The target is a DUF4325 domain-containing protein from Alphaproteobacteria; the chain used here may be one domain of it. The binder is a nanobody, a single antibody domain that makes contact mainly through three loops, CDR1, CDR2 and CDR3. No binding was measured: the structures and the effects described here are all output from a structure prediction model. Both chains are numbered sequentially from their first residue.

Target sequence: MIQYPMLANPAGSTTLAGSAMGRQMLAQLIEKTMPVSEPTLAFLDFAKVDIATGSFLREAVMGFRDFCRNAAGMIYPVVANANATIEEELATYLRGRNDAIWACTLDTDGTTTDPHILGELDSGQMNTIQLIAAHYPISAPDLAKLRPDDKIGTTAWNNRLATLSAKGMLKEVRHGKAKLFSPVMEAI

The site combines a helix and a strand. The helix supplies M126, N127, I129, Q130, L131, A133 and A134, mostly greasy but with polar N127 and Q130. The strand supplies H116, I117 and L118, with W102 on another strand close by. Charged target residues are also within reach: E87, R95, D114, E120 and R147.

Starting binder sequence: QVQLVESGGGLVQPGGSLRLSCAASGFEIEFYHLYWVRQAPGKGPEWLSHMNAVDGTKKYTDSVKGRFTISRDNAKNTLYLQMNSLKPDDTAVYYCVARNMLFPEIVYWGQGTQVTVSS

In silico complex, binder last:
């Protein structure tokens, strides 16, 4: 796993504010990000951050998610240790855009707890991520077999999976010609 | 369109049994943590039982442990509470509650069903 503290100096300011600071953080995250050989979670760790503004979160957090989806496809950003105010700020931004990101608590020993989603997904995407969270790893053909009464074919399942993968909500693993999907955060 | 509807309440003698049902519509209970909550007259809510969506683990408060059993039927989209060895202190309105396992702010409550334990 990868852990990126969002607070550079715990003794200094605990406020992360504004688009300029967000773009500066994004540049630092990109610069620190090294190639990986397997699907890897990157925790954006908000421990000891009191305030993060929506414009900071948009530029740094969602900017890094987009960078990973476009340029570092085995790296999956997750928001860690954000307080309730920060989570609500990010979730509010994401709900306006039909977008989402995984969040959790990350302990000092690397243990994760309380995996959950910030933001909003449409009903088809929500149904799909719920099924993946309950039945992973799973392929689109196996989803079609699992849910025959939904009357959704393999192509439609593939489109839903691709949309969620583009948002960084699912991990993809090829096994031969089949793509298998798992949630980025595995619920226990 | 989302709805939880409790049923199966009524009047029962001490030592008797009841089975409460909670029928869900507009969402699939498989993906929700499920709870039974009761509220006696003049008292605050008491969270009796919990069923974890992911692993099916069941938990009970001490006052009902061994007497009450939470269960679900995903095909019928229905949650149940089997209540045995009922006592007058079990008299309350009983509610089912569902909380999404991935979006914890999504919480649904039923309207409640009355259970009265009296001779």
């Amino acid at each position: 796993m990868i852990q990126y503290p969002m607070l550079a100096n715990p003794a200094g300011s605990t406020t992360l504010a504004g688009s300029a600071m967000g773009r500066q953080m994004l540049a630092q995250l990109i610069e620190k990000t090294m190639p990986v050989s397997e699907p890897t979670l990157a925790f954006l760790d908000f421990a000891k951050v009191d305030i993060a503004t929506g414009s900071f979160l948009r530029e740094a957090v969602m900017g890094f998610r987009d960078f990973c989806r476009n340029a570092a496809g085995m790296i999956y950003p997750v928001v860690a240790n954000a307080n309730a105010t920060i989570e609500e700020e990010l979730a509010t931004y994401l709900r306006g855009r039909n977008d989402a990101i995984w969040a959790c608590t990350l302990d000092t020993d690397g243990t994760t707890t309380d995996p959950h989603i910030l933001g909003e997904l449409d009903s088809g995407q929500m149904n799909t991520i719920q099924l993946i969270a309950a039945h992973y790893p799973i392929s689109a053909p196996d989803l079609a077999k699992l849910r025959p009464d939904d009357k959704i074919g393999t192509t439609a399942w593939n489109n839903r999976l691709a949309t969620l993968s583009a948002k960084g909500m699912l991990k993809e693993v090829r096994h031969g010609k089949a793509k298998l999907f798992s949630p980025v955060m595995e619920a226990i | 369109q989302v709805q939880l509807v409790e049923s199966g309440g009524g009047l029962v003698q001490p030592g008797g049994s009841l089975r409460l049902s909670c029928a869900a519509s507009g969402f699939e209970i498989e993906f929700y943590h499920l709870y039974w909550v009761r509220q006696a007259p003049g008292k605050g809510p008491e969270w009796l039982s919990h069923m974890n969506a992911v692993d099916g683990t069941k938990k009970y408060t001490d006052s009902v442990k061994g007497r009450f059993t939470i269960s679900r039927d995903n095909a019928k989209n229905t949650l149940y509470l089997q209540m045995n060895s009922l006592k007058p202190d079990d008299t309350a309105v009983y509610y089912c509650v569902a909380r999404n396992m991935l979006f914890p702010e999504i919480v649904y409550w039923g309207q409640g069903t009355q259970v009265t334990v009296s001779s």

This starting design is the first reference. In its model, CDR3 does most of the work: binder L102 sits among target W102, I117, I129, Q130 and A133, and its backbone hydrogen-bonds with that of I117. Binder F103 reaches I117, L121 and M126. From CDR1, E28 forms a salt bridge with R147, and F31 rests on the helix.

Q: E28D + H33K + V54L + M101F: keep or toss, binding-wise?

A: Toss; predicted binding worsens by a wide margin, and the reference stays. In the reference, E28 pairs with target R147, V54 touches A187 and I188, M101 lies against Q130 and A133, and H33 has no steady contact. The model finds no trustworthy placement for the candidate, so its contacts can't be read. Four mutations arrive together, and none can be singled out.

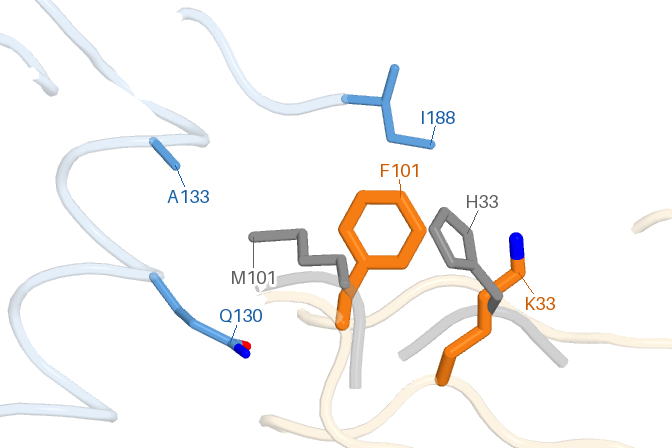
Close-up of M101F and H33K, with the old side chains in gray, the new ones in orange and target residues Q130, A133 and I188 in blue. Here and below, any dashes link polar atoms that lie close in one sampled model; the text counts only contacts that most of the models share.

Q: How would N100L + P104T change the binder's engagement with the target?

A: It is predicted to weaken engagement greatly, so the reference stays. N100 hydrogen-bonds to target Q130, and P104 rests against H116. The candidate has no reliable modelled pose. One plausible factor is that leucine can't replace asparagine's side-chain hydrogen bonding, though P104T changes at the same time.

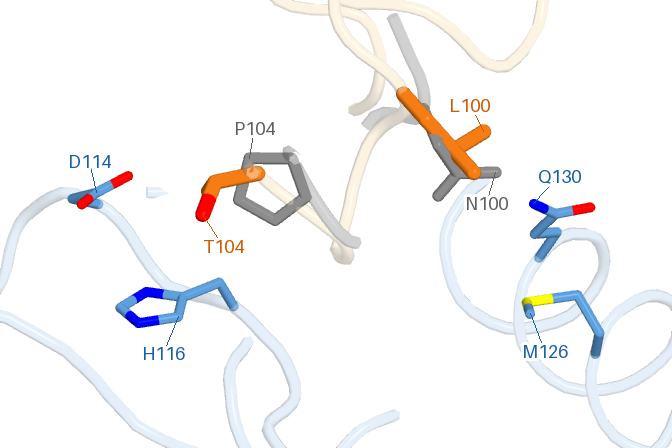
Close-up of N100L and P104T near target residues D114, H116, M126 and Q130.

Q: What does E30K + L102F do to binding?

A: It weakens it severely, according to the model, and the reference is kept. E30 hydrogen-bonds to target H135, while L102 fills the greasy patch around W102, I117 and I129. Once again the model can't place the candidate with confidence. Lysine reverses the charge at 30 with target R147 nearby, which may hurt, but the bulkier phenylalanine at 102 could matter as much.

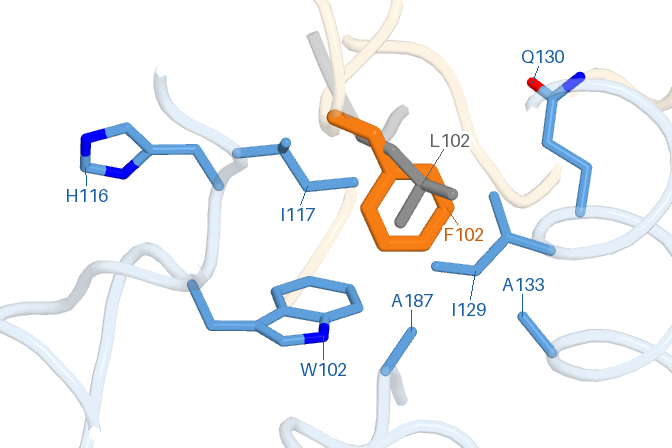
Close-up of L102F near target residues W102, H116, I117, I129, Q130, A133 and A187.

Q: If V54L + P104R were the only difference from the running best, would binding remain the same?

A: No, it would increase, by the model's estimate, and this candidate becomes the new reference. R104 still lies against target H116, but now also hydrogen-bonds to it and forms salt bridges with E87 and D114. L54 swaps contact with A187 for A134 and keeps I188. A positive charge facing two acidic residues is a likely contributor, though V54L may share the credit.

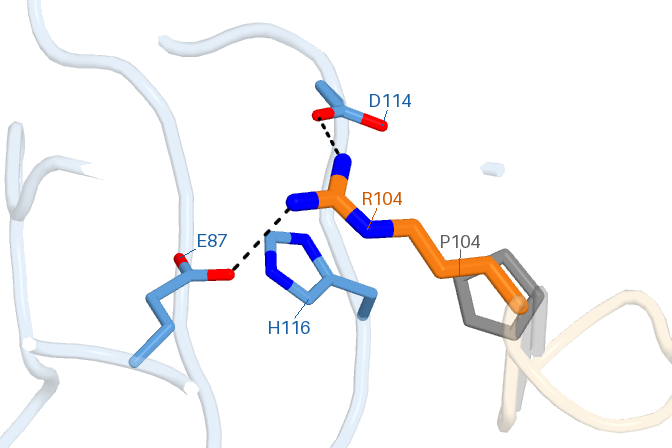
Close-up of P104R near target residues E87, D114 and H116.

Q: When you have a moment, I would like to know how the E28D + N52Q + M101P + I106F variant compares with the running best in its affinity for the target.

A: It is predicted to outperform the reference, and so takes its place. D28 gives up the salt bridge with target R147 for a hydrogen bond to N127, while E30 picks up a salt bridge with R147. F31 gains contact with N127 and a hydrogen bond from its backbone to Q130. F106 touches E120 as well as M126, P101 stays on Q130, and Q52 touches nothing steadily. There are losses too, including the R104 salt bridge with E87. The larger aromatic ring at 106 may help, but the four mutations can't be separated.

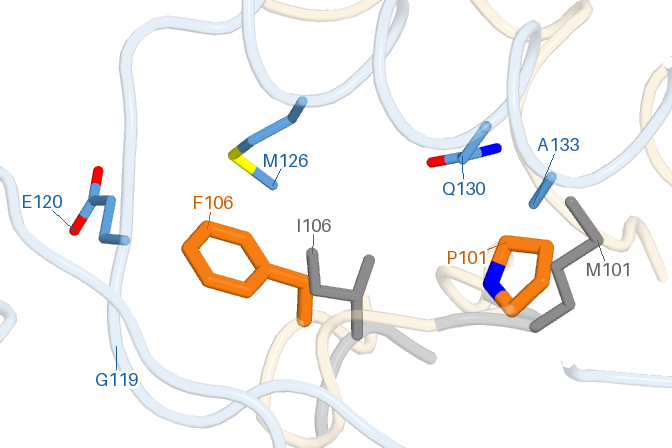
Close-up of I106F and M101P near target residues G119, E120, M126, Q130 and A133.

Q: How is the thermodynamic favourability of binding affected by F31Y + P101Y?

A: It goes down sharply in the prediction; the reference is unchanged. Y101 actually gains contacts, touching target Q130, A133 and I188 and hydrogen-bonding to the backbone of Q130. Y31, however, keeps only Q130, losing N127, L131 and the backbone hydrogen bond, and E30 loses its salt bridge with R147. The larger side chain at 101 may disturb CDR1's fit, though F31Y could also be responsible.

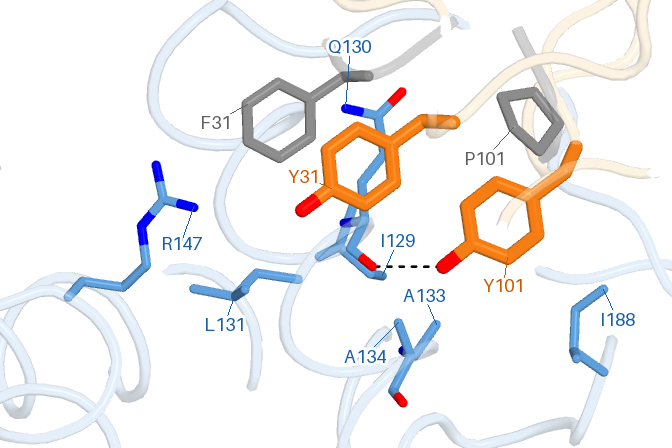
Close-up of F31Y and P101Y near target residues I129, Q130, L131, A133, A134, R147 and I188.

Q: D28A + Y32R: keep or toss, binding-wise?

A: Toss; the model expects much worse binding, and the reference holds. D28 hydrogen-bonds to target N127, and Y32 makes only slight contact with M126. The candidate gets no dependable pose. Alanine can't make the side-chain hydrogen bond that aspartate did, which may contribute, but Y32R also adds a positive charge.

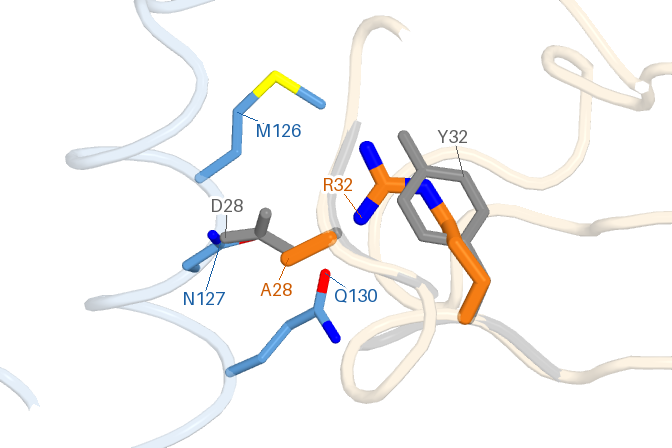
Close-up of Y32R and D28A, with the variant laid onto the earlier design's pose, near target residues M126, N127 and Q130.

Q: How would E30L + L102Y change the binder's engagement with the target?

A: It is predicted to weaken engagement heavily, leaving the reference in place. Y102 reaches more of the target than L102 did, adding I129, E186 and A187 while keeping the backbone pairing with I117. But L30 has no charge with which to hold target R147, and N100 loses its hydrogen bond to Q130. The missing salt bridge is a reasonable suspect; extra contacts at 102 evidently don't make up the difference.

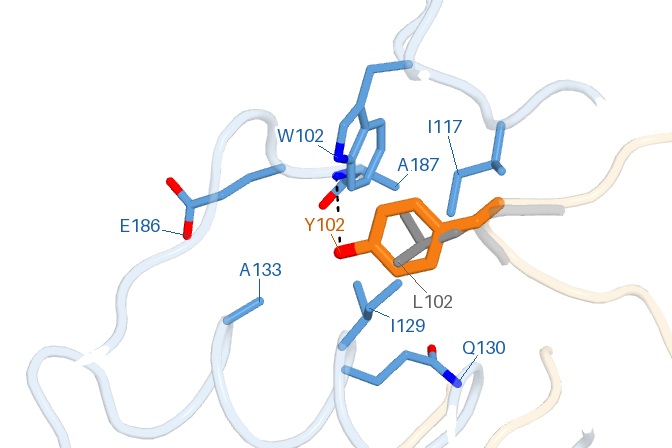
Close-up of L102Y near target residues W102, I117, I129, Q130, A133, E186 and A187.

Q: What does D28T + P101N do to binding?

A: It weakens it strongly in the model, so the reference remains. T28 has only a faint contact with target N127 in place of a hydrogen bond. N101 leaves Q130 for a light brush with A187 and I188. Elsewhere, F103 loses I129, F106 loses E120, and R104 loses its backbone pairing with I117. The damage reaches across CDR3, perhaps because proline's rigidity is gone from 101, although D28T can't be excluded.

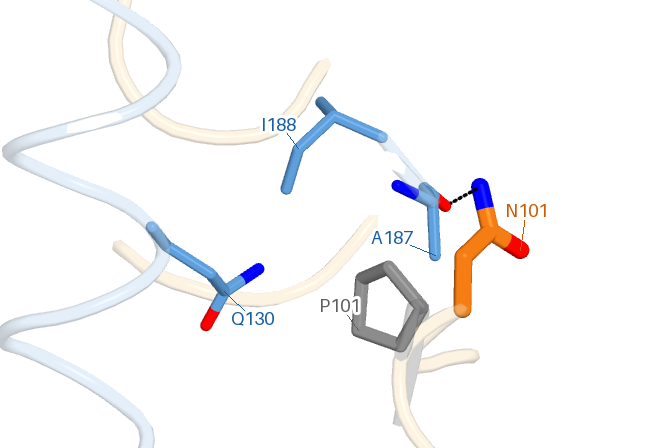
Close-up of P101N near target residues Q130, A187 and I188.

Q: If L54E + F103L were the only difference from the running best, would binding remain the same?

A: No, it would decrease, and by a lot, on the model's reckoning; the reference stands. L54 lies against target L131, and F103 touches I117, E120, L121, M126 and I129. No convincing pose emerges for the candidate. Putting a charge beside greasy L131 looks unfavorable, and leucine is smaller than the phenylalanine it replaces, so either mutation could be to blame.

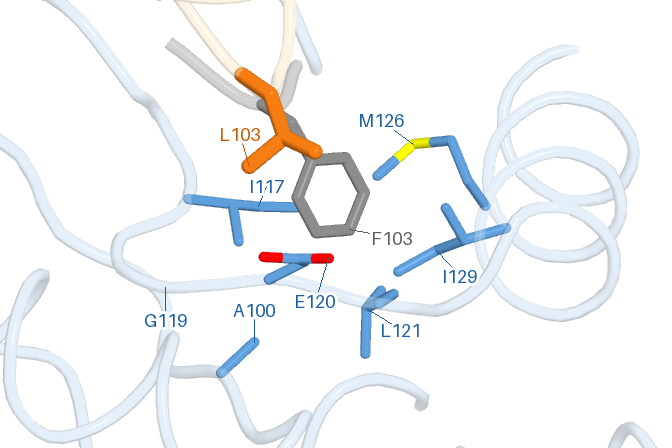
Close-up of F103L near target residues A100, I117, G119, E120, L121, M126 and I129.

Q: When you have a moment, I would like to know how the Y32F + L102V variant compares with the running best in its affinity for the target.

A: It is predicted to fall far short of the reference, which stays. V102 keeps target I117 and Q130 but loses W102, along with its own backbone pairing with I117; R104 loses its backbone pairing there too. F32 drops a contact that was already marginal. Valine is shorter than leucine and probably fills the patch less well.

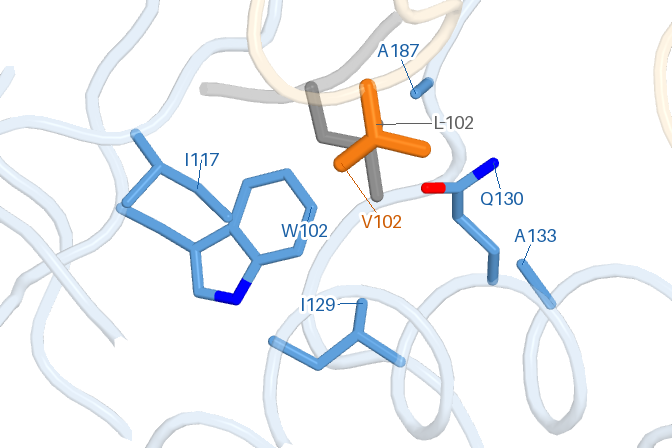
Close-up of L102V near target residues W102, I117, I129, Q130, A133 and A187.

Q: How is the thermodynamic favourability of binding affected by L54V + E105G?

A: It is essentially unaffected in the prediction, and the reference is retained. V54 trades contact with target L131 for light touches on Q130 and A134. G105 gives up a salt bridge between E105 and R95. That salt bridge seems to contribute little here, unless the two mutations offset each other.

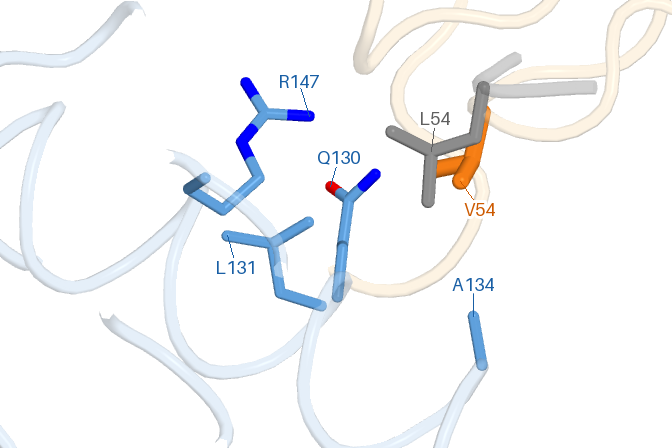
Close-up of L54V near target residues Q130, L131, A134 and R147.

Q: L102F + F103L: keep or toss, binding-wise?

A: Toss; predicted binding worsens markedly, and the reference survives. F102 gains neighbors, including target P115, I129, E186 and A187. L103 keeps only I117 and M126, and F106 loses both E120 and M126. Swapping the large and small side chains may upset how CDR3 sits, so that a gain at 102 costs more next door.

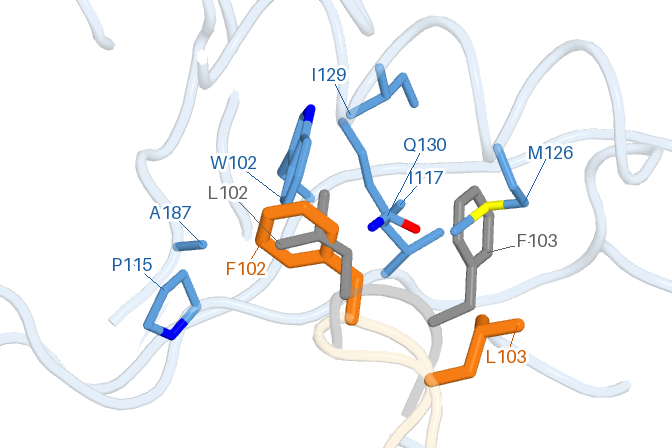
Close-up of L102F and F103L near target residues W102, P115, I117, M126, I129, Q130 and A187.

Q: How would H33K + E105G change the binder's engagement with the target?

A: It is predicted to strengthen engagement, and this candidate becomes the reference. The contacts don't explain why. K33, like H33, touches nothing steadily, and G105 abandons the salt bridge with target R95. The only listed gain is L54 reaching Q130.

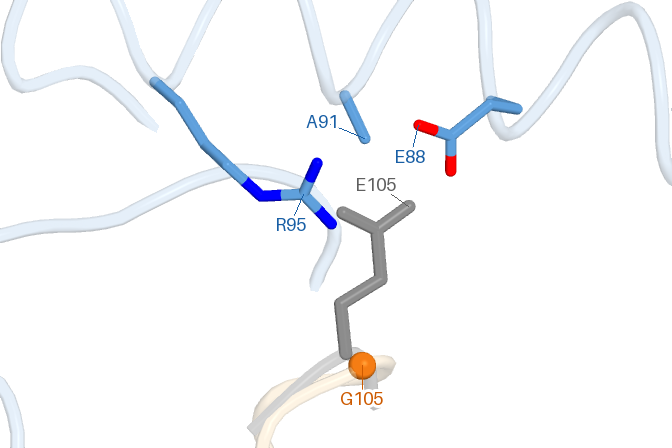
Close-up of E105G near target residues E88, A91 and R95.

Q: What does D28S + F31Y + N100K + L102Q do to binding?

A: It weakens it drastically, the model predicts, and the reference is not replaced. Y31 keeps its contacts and adds a hydrogen bond to target R147, and K100 hydrogen-bonds to both N127 and Q130. Q102 keeps the backbone pairing with I117, but its side chain leaves W102, I117, I129 and Q130 for A187. A polar side chain probably suits that greasy patch poorly, though four mutations changed at once.

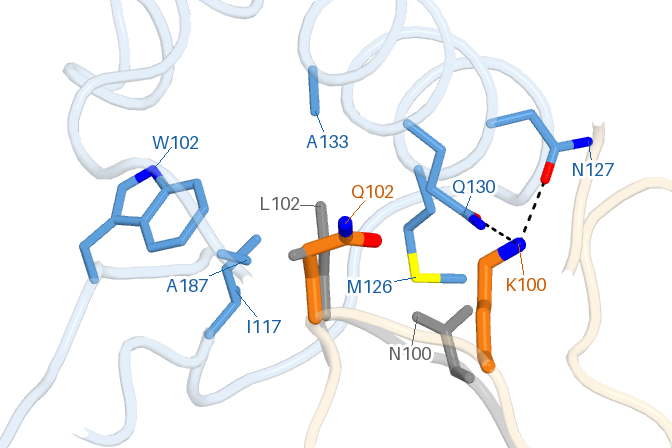
Close-up of L102Q and N100K near target residues W102, I117, M126, N127, Q130, A133 and A187.

The best design overall is therefore the H33K + E105G candidate, which also carries E28D, N52Q, V54L, M101P, P104R and I106F. It is predicted to bind far better than the starting design.

Final binder sequence: QVQLVESGGGLVQPGGSLRLSCAASGFDIEFYKLYWVRQAPGKGPEWLSHMQALDGTKKYTDSVKGRFTISRDNAKNTLYLQMNSLKPDDTAVYYCVARNPLFRGFVYWGQGTQVTVSS

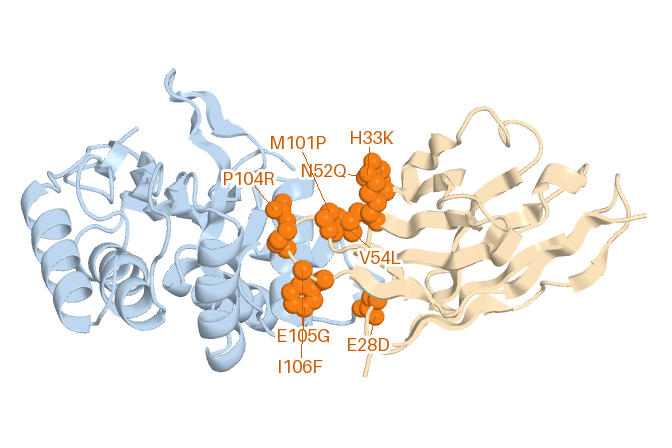
The whole final complex, with the target in pale blue, the binder in pale orange and the side chains that differ from the start shown as orange spheres.

What does this target want from a binder? The predictions favor a greasy CDR3 core. At 102, leucine suits the patch formed by target W102, I117, I129 and Q130; phenylalanine, tyrosine, valine and glutamine all appeared in candidates predicted to be much weaker, some despite added contacts. At 103, phenylalanine spans I117, L121, M126 and I129, and both candidates with leucine there fared badly. Every one of these swaps had company, so the pattern is suggestive rather than proven.

Around that core, the predictions favor matched charge and polarity: arginine at 104 facing D114 and H116, glutamate at 30 facing R147, and asparagine at 100 bonded to Q130. Phenylalanine at 31 lies along the helix, and tyrosine there never appeared in an improved candidate. Proline at 101 and phenylalanine at 106 came in with a successful group, so their separate value is unknown. Position 54 accepts leucine or valine, while glutamate appeared only in a failed pair. Position 105 tolerates glycine.

The things to avoid, as far as the predictions show, are reversing or removing the charge at 30, putting polar groups into the patch around 102, and assuming that a longer list of contacts means a better predicted result.